# Reading an antibody interface on a Gemella YukD-family protein

An arginine stands out on one strand of the target, a YukD-family type VII secretion protein from Gemella. The site around it includes several acidic side chains, two tyrosines and one face of a helix.

Target sequence: MNTEYIDISLDFRKYIDKVVDIRVPNNMTVKELLKIIVESYGLPLEIKNPSIRVENFNVMLTGFSFLYSSQYVRNGSLLVVEKL

Starting antibody Fv: VH: QVQLVESGGGVVRPGRSLRLSCAASGFKLSFFDMNWVRQAPGKGLEWVAYIDFDGKTKYYRDSVKGRFTISRDDSKNTLYLQMNSLRTEDTAVYYCARGLFLYDRYPKGQGVFDVWGLGTTVTVSS VL: DIVMTQSPLSLSVTPGEPASISCRSSQSLVNSKGFNLLDWYLQKPGHSPQLLIYLVSNRFSGVPDRFSGSGSGTEYTLKISRVEAEDVGVYYCMQNLQTSVTFGQGTKLEIK

Modelled complex:
């Protein structure tokens, strides 16, 4: 398993008018990533049982999924926050 | 909540060594690049050292290269700076700083420092 | 190393009045993708530094909208539209173009 940085966008627009462009290590889960971003950007959101959808591939990841577990999560991916 | 706390500072004579520790709480250190930044008395900020999230890449300012070693122990959630062959010009408050990945589109670890520690004072005098 | 030069080094402002701080770099801070890699930090008296503005003009979380940044290439400006007492401290610009990041010498802002 190769850990690496990836450049992605997180789309929160289902809940607030915010898209976050970030470079992250891929060794975190979806839930860990969302919690970090919500805290760092001071977003008025609570992360409970989240899920994301990888835009253009109709691929869903749950909060327990590692970013590296999906080949569709890569540089330039738009990750749409579906559930918090 | 999210916090960085440095320790290990002190007063030492030139040529001696100190090891600084930076304890992280409220987040997993293993997700972040980390830095040491120092501030000499009455002076500005000066970057000292960098280590990436998995510890494979390290960078140092030229004036400390070969004398200082940055390291991390993610199982203890702690960052270290080993400072050997200390000189009077190393006298400063030393901060650890968390690299935040706010940039998307360029290849180097160009994070901003979003969380800073409280600082620990190192005084090198004869 | 890229030398970052700030002016003025000290600034005394009446509350409610604007403030402007300049930062000049010894070489362009534009990377191969067209981003200007210039950030601003504030160190309040007795405190650690805090991130204020990143990539020239983007306010970090919790930073009031009275702070704004501008510039490109080698010249950058931080403006405070109406200075408040909580804005007292030392402001630093930082280049992030090179691995060896460097700060300006700092601008101390005080209230008259």
């Amino acid at each position: 398993m190769n850990t690496e940085y990836i450049d992605i966008s997180l789309d929160f627009r289902k809940y607030i008018d915010k898209v976050v462009d970030i470079r992250v290590p891929n060794n975190m889960t979806v839930k860990e990533l969302l919690k970090i971003i919500v805290e760092s950007y001071g977003l008025p959101l609570e992360i409970k049982n989240p899920s994301i959808r990888v835009e253009n591939f109709n691929v869903m990841l749950t909060g327990f999924s590692f970013l590296y577990s999906s080949q569709y999560v890569r540089n330039g991916s738009l990750l749409v926050v579906e559930k918090l | 909540q999210v916090q960085l706390v440095e320790s290990g500072g002190g007063v030492v004579r030139p040529g001696r060594s100190l090891r600084l520790s930076c304890a992280a709480s409220g987040f997993k250190l293993s997700f972040f690049d980390m830095n040491w930044v120092r501030q000499a008395p009455g002076k500005g900020l000066e970057w000292v050292a960098y280590i990436d999230f998995d510890g494979k890449t390290k960078y140092y300012r030229d004036s400390v290269k070969g004398r200082f070693t940055i390291s991390r122990d993610d199982s203890k959630n702690t960052l270290y700076l080993q400072m050997n062959s200390l000189r009077t010009e190393d006298t400063a408050v030393y901060y650890c700083a968390r690299g935040l990945f706010l940039y998307d589109r360029y290849p180097k670890g160009q994070g901003v420092f979003d969380v800073w520690g409280l600082g620990t004072t190192v005084t090198v005098s004869s | 190393d890229i030398v970052m030069t700030q002016s003025p080094l000290s600034l005394s402002v009446t509350p409610g009045e604007p403030a402007s701080i300049s930062c000049r770099s010894s070489q362009s801070l534009v990377n191969s993708k067209g981003f200007n890699l210039l950030d601003w930090y504030l160190q309040k008296p007795g405190h650690s530094p805090q991130l204020l503005i990143y990539l020239v003009s983007n306010r970090f979380s919790g930073v009031p909208d009275r702070f704004s940044g501008s510039g490109s290439g080698t010249e950058y400006t931080l403006k405070i539209s109406r200075v408040e007492a909580e804005d007292v401290g030392v402001y630093y610009c930082m280049q992030n173009l090179q691995t060896s990041v460097t700060f300006g010498q700092g601008t101390k802002l005080e209230i008259k």

Every structure here is computed, and each change in binding is a model's estimate for that variant, with nothing measured. Residues are numbered sequentially along each chain, not by an antibody scheme. Each step mutates the incumbent, the best design so far, and is compared with it.

## CDR-H3 and the light-chain loops

Problem 1. What happens when heavy-chain Phe101→Arg in CDR-H3 is combined with light-chain Phe60→Ser in CDR-L2?

Solution. Predicted affinity is lower, and the starting design stays. Heavy-chain Phe101 rests against target Arg23, while light-chain Phe60 only grazes target Ser40. The variant cannot be placed reliably, so its contacts are unknown. Repulsion between two arginines is a plausible cause, although the mutations are not tested separately.

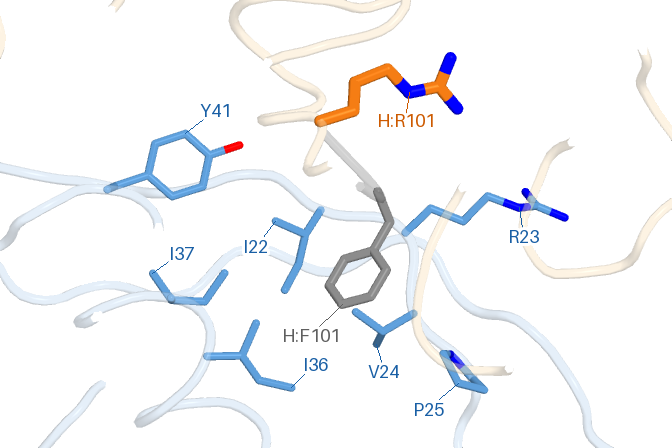
Heavy-chain Phe101→Arg near target Ile22, Arg23 and Pro25, with the old side chain gray, the new one orange and target residues blue. In every panel, a dashed line is a polar contact in that particular model; a bond that most other predictions lack is treated as absent in the text.

Problem 2. How does light-chain Phe60→Ala fare alongside light-chain Ser100→Pro in CDR-L3?

Solution. The pair is disfavored by the calculation and dropped. No dependable bound structure emerges. Alanine removes the ring beside target Ser40, and light-chain Ser100 has no consistent target contact to lose, so any harm from proline may come through loop shape.

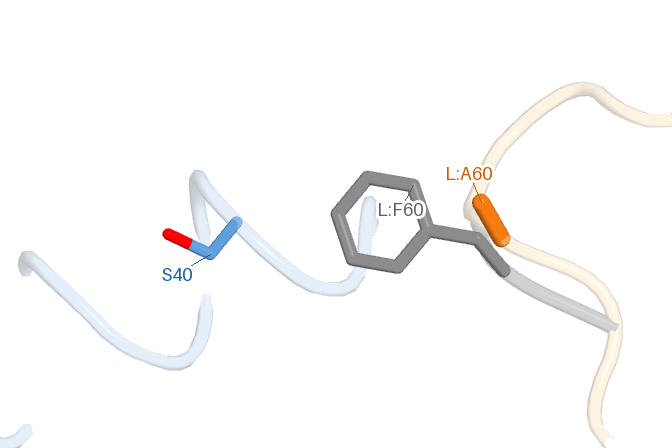
Light-chain Phe60→Ala beside target Ser40, with the variant overlaid on the earlier design's pose.

Problem 3. What follows from heavy-chain Phe101→Asp and Asp104→Pro, both in CDR-H3?

Solution. A large predicted gain makes this variant the incumbent. Where phenylalanine simply lay against target Arg23, heavy-chain Asp101 adds a salt bridge and a hydrogen bond between the two backbones. Heavy-chain Asp104 held a negative charge close to target Asp21, whereas the uncharged proline nestles against target Asp7, Asp21 and Ile22. Both mutations appear to suit the local charges better, and neither can take sole credit.

Elsewhere, heavy-chain Leu100 shifts from target Ser40 to Ile22, heavy-chain Val2 meets target Glu39, and heavy-chain Asp114 hydrogen-bonds to target Ser40. Heavy-chain Pro107 loses its backbone bond to target Arg23.

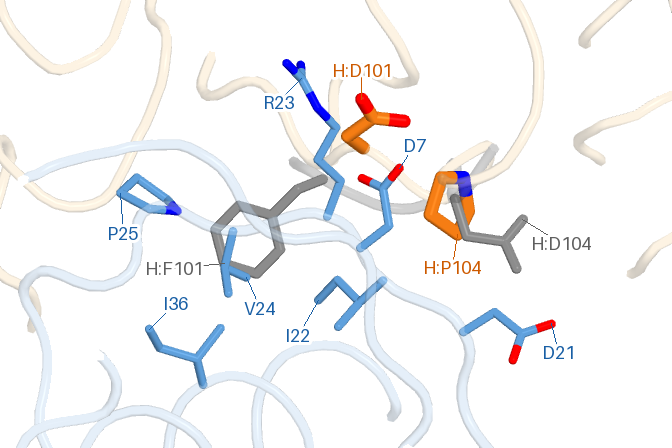
Heavy-chain Phe101→Asp and Asp104→Pro with target Asp7, Asp21, Ile22 and Arg23.

Problem 4. How does the design respond to heavy-chain Tyr103→Ser and Asp114→Leu in the same loop?

Solution. It outperforms the incumbent in silico, and both mutations carry forward. Heavy-chain Ser103 brushes target Asp21, where tyrosine had no steady partner. Heavy-chain Leu114 replaces the hydrogen bond to target Ser40 with packing. Heavy-chain Arg98 gains a salt bridge to target Glu39, perhaps because removing an acid leaves it freer to pair with the target. Heavy-chain Tyr106 gains a backbone hydrogen bond to target Arg23, while light-chain Ser61 loses its bond to the backbone of target Gly42.

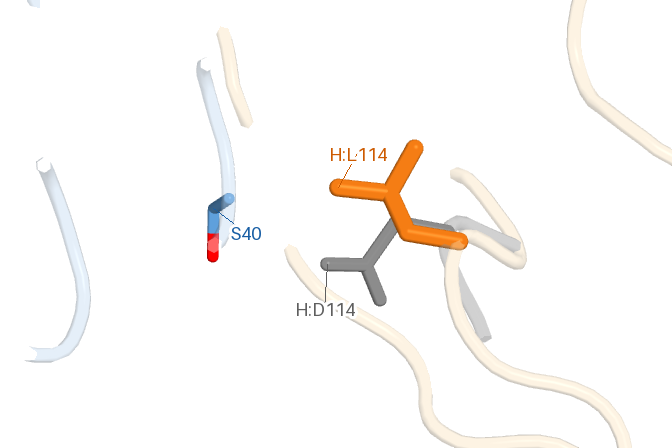
Heavy-chain Asp114→Leu next to target Ser40.

## The target helix and its neighboring loops

Problem 5. What is the effect of heavy-chain Phe32→Leu in CDR-H1 with light-chain Ser61→Met in CDR-L2?

Solution. The mutations are predicted to impair binding severely and are discarded. In the incumbent, heavy-chain Phe32 covers target Ile36, and light-chain Ser61 sits against target Tyr41 and hydrogen-bonds to its backbone. The variant's placement is uncertain, but leucine offers less surface than phenylalanine, and methionine puts a long side chain in place of a compact hydroxyl. Either could matter.

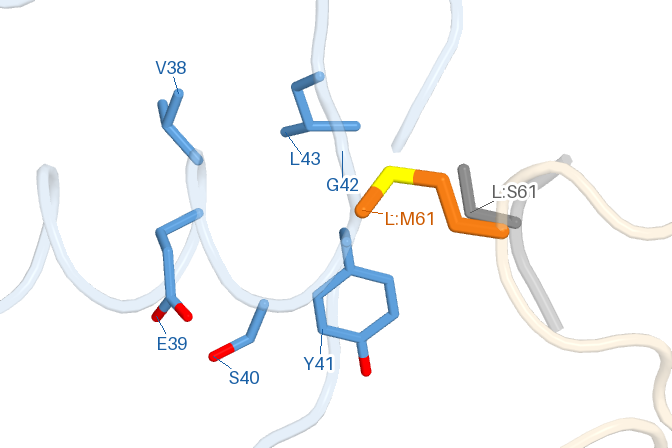
Light-chain Ser61→Met near target Ser40, Tyr41 and Gly42, with the variant superimposed on the earlier pose.

Problem 6. Where do heavy-chain Phe53→Tyr in CDR-H2 and Arg98→Tyr in CDR-H3 leave the design?

Solution. Predicted affinity is far lower, so the incumbent holds. Heavy-chain Tyr53 keeps the phenylalanine's contacts with target Thr3 and Tyr5 but loses Pro25. Heavy-chain Tyr98 still hydrogen-bonds to target Ser40 but, being neutral, cannot keep the salt bridge with Glu39.

Hydrogen bonds from heavy-chain Ser30, Asp33 and Tyr106 also disappear. New contacts from heavy-chain Val2, Phe27 and Phe31 apparently fail to compensate.

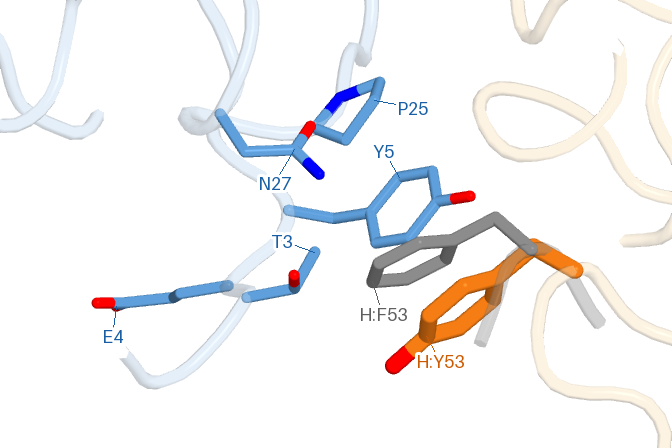
Heavy-chain Phe53→Tyr among target Thr3, Glu4, Tyr5, Pro25 and Asn27.

Problem 7. How does heavy-chain Phe31→Met in CDR-H1, paired with light-chain Ser61→Phe, compare with the incumbent?

Solution. It underperforms in silico and is set aside. Heavy-chain Phe31 spans target Asn27, Met28, Glu32 and Ile36, and methionine retains all but Asn27. Light-chain Phe61 spreads over target Tyr41, Gly42 and Leu43 but gives up serine's hydrogen bond. Heavy-chain Phe53 and Leu100 gain packing, while heavy-chain Pro104 leaves target Ile22. The added nonpolar contact seems not to repay what is lost.

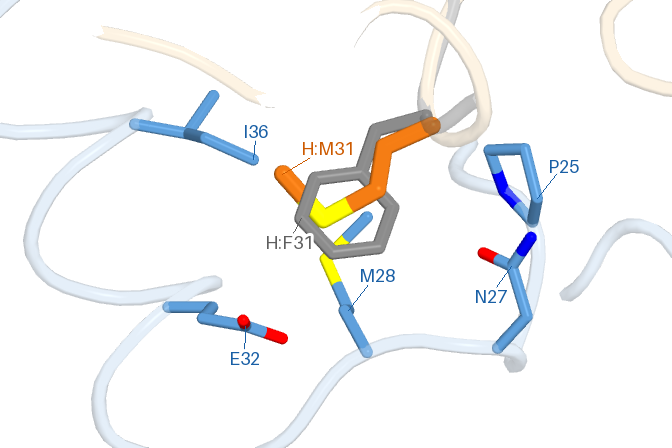
Heavy-chain Phe31→Met with target Asn27, Met28, Glu32 and Ile36.

Problem 8. What if the same positions receive heavy-chain Phe31→Gly and light-chain Ser61→Leu?

Solution. The result is a large predicted loss, and neither mutation is kept. With no trustworthy complex to inspect, the explanation is an inference. Glycine removes the whole side chain that bridges the target's loop and helix, and leucine has no hydroxyl to offer the backbone of target Tyr41.

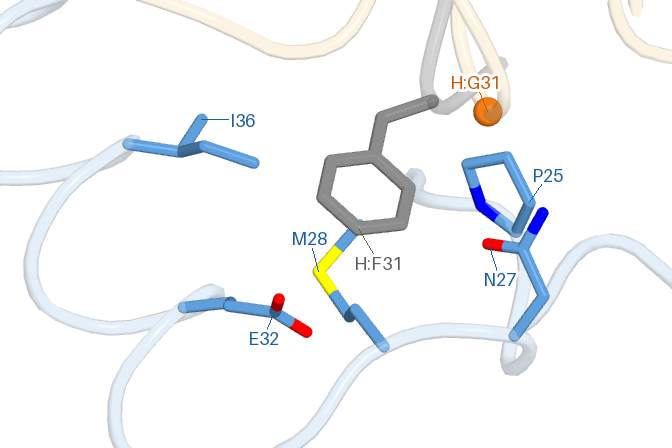
Heavy-chain Phe31→Gly facing target Asn27, Met28, Glu32 and Ile36, with the variant overlaid on the earlier pose.

Problem 9. What comes of heavy-chain Arg98→Pro with light-chain Phe60→Tyr?

Solution. The calculation strongly disfavors the pair, leaving the incumbent in place. Heavy-chain Arg98 bonds to target Glu39 and Ser40, and light-chain Phe60 now lies against target Ser40 and Tyr41. The variant settles into no convincing arrangement. Proline lacks arginine's charge and hydrogen-bond donors and may distort the base of CDR-H3, though the added light-chain hydroxyl could also contribute.

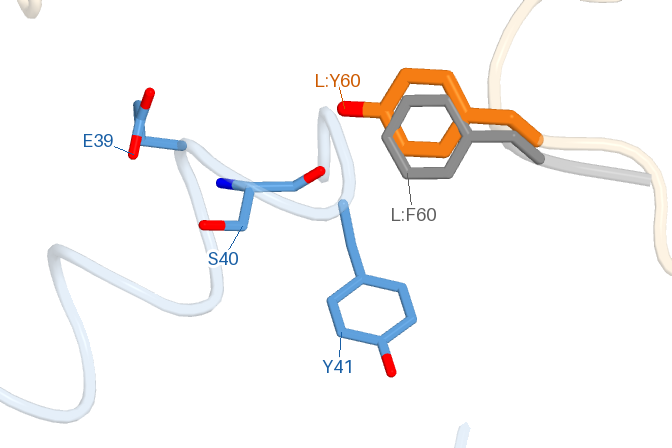
Light-chain Phe60→Tyr by target Glu39, Ser40 and Tyr41, with the variant superimposed on the earlier pose.

Problem 10. How do the adjacent heavy-chain mutations Ser30→Val and Phe31→Tyr fare?

Solution. They are predicted to impair binding and are not retained. Heavy-chain Tyr31 keeps the ring's packing and adds a hydrogen bond to target Glu32. Heavy-chain Val30, however, only skims target Asn27, where serine made a backbone hydrogen bond. That loss may outweigh the new bond, or the tyrosine hydroxyl may be costly to take out of water.

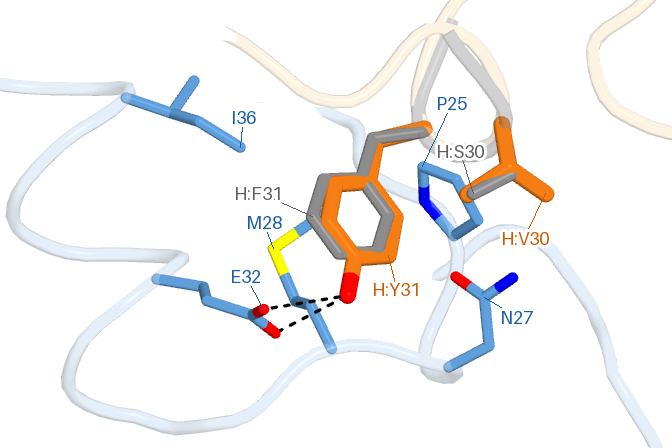
Heavy-chain Ser30→Val and Phe31→Tyr near target Asn27, Met28, Glu32 and Ile36.

## Around the target's arginine and tyrosines

Problem 11. What do heavy-chain Lys108→His and Leu114→Val do in CDR-H3?

Solution. Predicted affinity is lower, and the incumbent remains. Heavy-chain Lys108 lies along target Tyr5, whereas histidine makes only glancing contact with target Arg23. Heavy-chain Val114 loses leucine's contact with target Ser40. Both replacements may lack the necessary reach. Target Arg23 also loses its salt bridge to heavy-chain Asp101 and its hydrogen bond to the backbone of heavy-chain Tyr106.

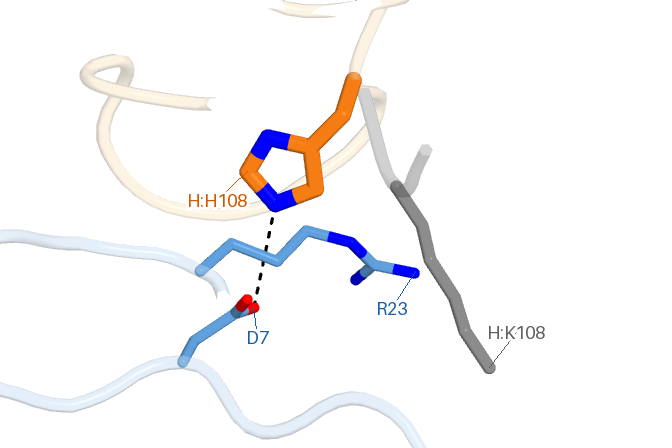
Heavy-chain Lys108→His with target Asp7 and Arg23, the old binder overlaid on the new pose.

Problem 12. What is the outcome of heavy-chain Leu102→Phe with Gly109→Tyr, also in CDR-H3?

Solution. The variant underperforms by a wide margin in silico and is dropped. Heavy-chain Leu102 engages target Tyr41 through packing and a backbone hydrogen bond, while heavy-chain Gly109 has no regular target contact. The new complex is too uncertain to interpret. Two added rings could crowd the loop, or the loop may need glycine's flexibility.

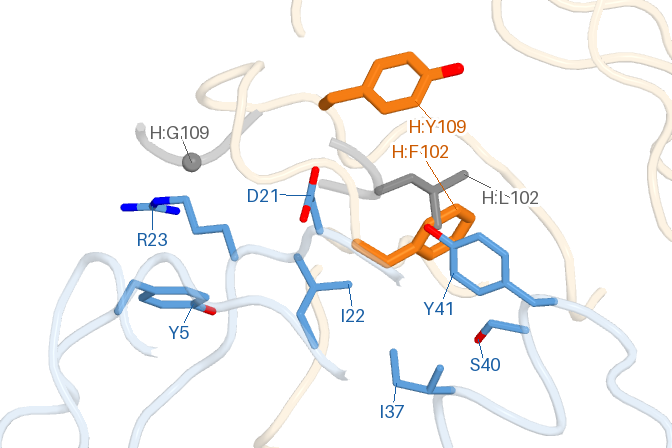
Heavy-chain Leu102→Phe and Gly109→Tyr with target Tyr5, Ile22, Arg23 and Tyr41.

Problem 13. How do heavy-chain Asp33→Tyr in CDR-H1 and Asp52→Ala in CDR-H2 affect the design?

Solution. They are predicted to improve binding, and the variant becomes the incumbent. The contacts do not readily explain why. Heavy-chain residue 33 trades a hydrogen bond to target Tyr5 for a faint touch, and heavy-chain residue 52 loses its marginal contact with that tyrosine. Heavy-chain Leu102 gains target Ile22, but heavy-chain Asp101 loses its salt bridge, and heavy-chain Ser30 and Tyr106 lose backbone hydrogen bonds. Possibly, removing two negative charges helps near an acid-rich surface.

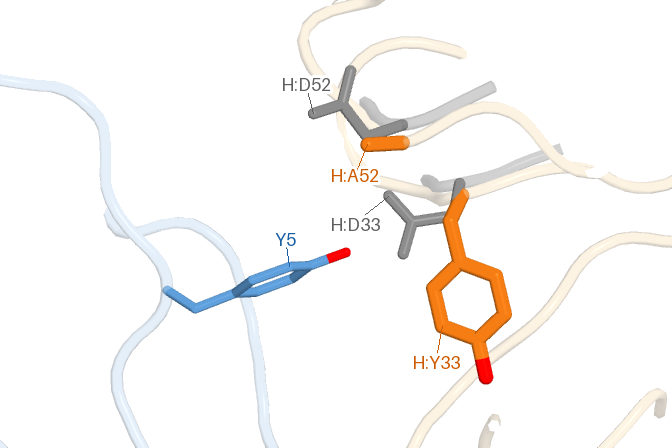
Heavy-chain Asp33→Tyr and Asp52→Ala beside target Tyr5.

Problem 14. What happens with heavy-chain Asp101→Ser and light-chain Ser61→Thr?

Solution. This pair brings a predicted loss and is not adopted. Heavy-chain Ser101 preserves the packing and backbone pairing with target Arg23, although aspartate's charge may help even without a direct salt bridge. Light-chain Thr61 loses the hydrogen bond to target Tyr41 and only brushes that residue and target Lys18, suggesting that a hydroxyl alone is insufficient.

Heavy-chain Leu102 and Pro104 both withdraw from target Ile22, and the proline also leaves target Asp21. New backbone hydrogen bonds to target Arg23 and closer packing on target Tyr5 seem not to offset this.

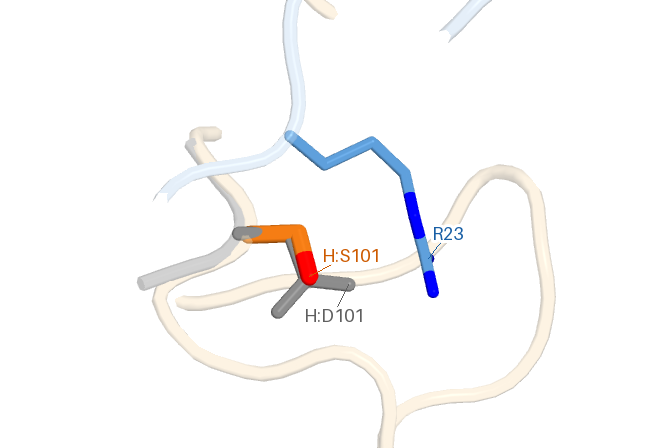
Heavy-chain Asp101→Ser against target Arg23.

## The two ends of the helix

Problem 15. How does heavy-chain Lys28→Asn in CDR-H1 perform with light-chain Ser61→Leu?

Solution. It is heavily disfavored by the calculation, so the incumbent stands. Heavy-chain Lys28 forms a salt bridge with target Glu32, while the shorter, neutral asparagine finds no lasting partner. Light-chain Leu61 touches target Tyr41 and Gly42 without serine's hydrogen bond. Losing a polar anchor at each end of the helix probably explains the result, though their shares cannot be separated.

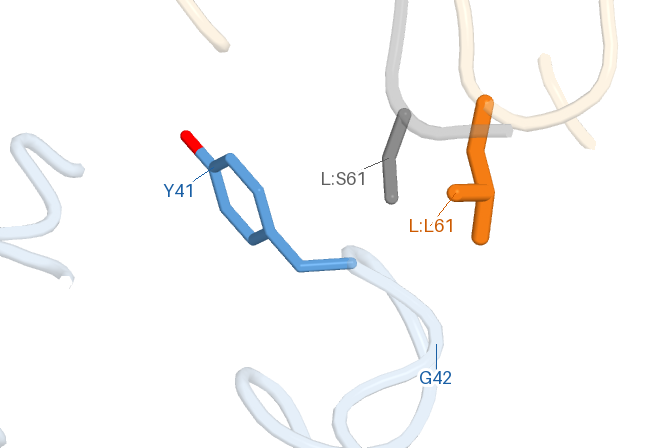
Light-chain Ser61→Leu next to target Tyr41 and Gly42.

## The whole interface

The best design of the series comes from step 13. It carries heavy-chain Asp33→Tyr, Asp52→Ala, Phe101→Asp, Tyr103→Ser, Asp104→Pro and Asp114→Leu. Its predicted affinity is far higher than the starting design's, and its interface is modelled with confidence.

Final sequence: VH: QVQLVESGGGVVRPGRSLRLSCAASGFKLSFFYMNWVRQAPGKGLEWVAYIAFDGKTKYYRDSVKGRFTISRDDSKNTLYLQMNSLRTEDTAVYYCARGLDLSPRYPKGQGVFLVWGLGTTVTVSS VL: DIVMTQSPLSLSVTPGEPASISCRSSQSLVNSKGFNLLDWYLQKPGHSPQLLIYLVSNRFSGVPDRFSGSGSGTEYTLKISRVEAEDVGVYYCMQNLQTSVTFGQGTKLEIK

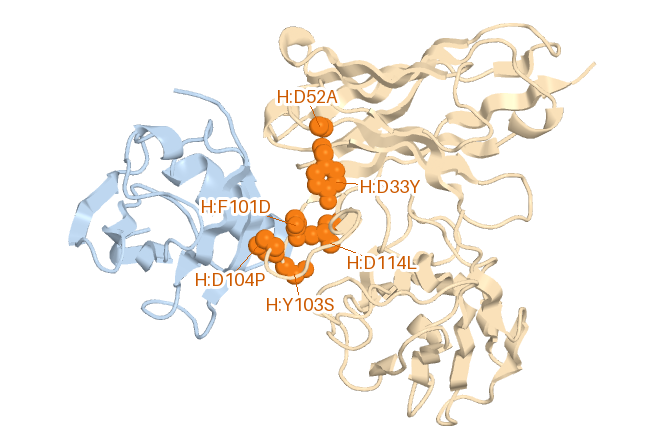
The whole final complex, with the target pale blue, the binder pale orange and side chains that differ from the start as orange spheres.

Because the mutations come in pairs, preferences at single positions remain inferences. Along the target strands, the predictions favor an aspartate at heavy-chain 101, pairing with the backbone of target Arg23, and an uncharged proline at heavy-chain 104 beside target Asp7 and Asp21. Heavy-chain Leu100 and Leu102 cover target Ile22, and heavy-chain Phe53 supplies a ring against target Tyr5 and Pro25.

Along the helix, the predictions favor positive side chains at heavy-chain 28 and 98, opposite target Glu32 and Glu39, with phenylalanines at heavy-chain 31 and 32 over target Ile36. Leucine at heavy-chain 114 meets target Ser40. At target Tyr41, the favored partners are light-chain Phe60 and the small, hydrogen-bonding light-chain Ser61.

The predictions argue against like charges facing target Arg23 or Asp21, against removing the salt bridges to the helix, and against adding rings at heavy-chain 102 and 109 together. Neutral residues at heavy-chain 33 and 52 are preferred to the pair of acids, and every variant that enlarges light-chain Ser61 has lower predicted affinity, even when the new side chain touches more of the target.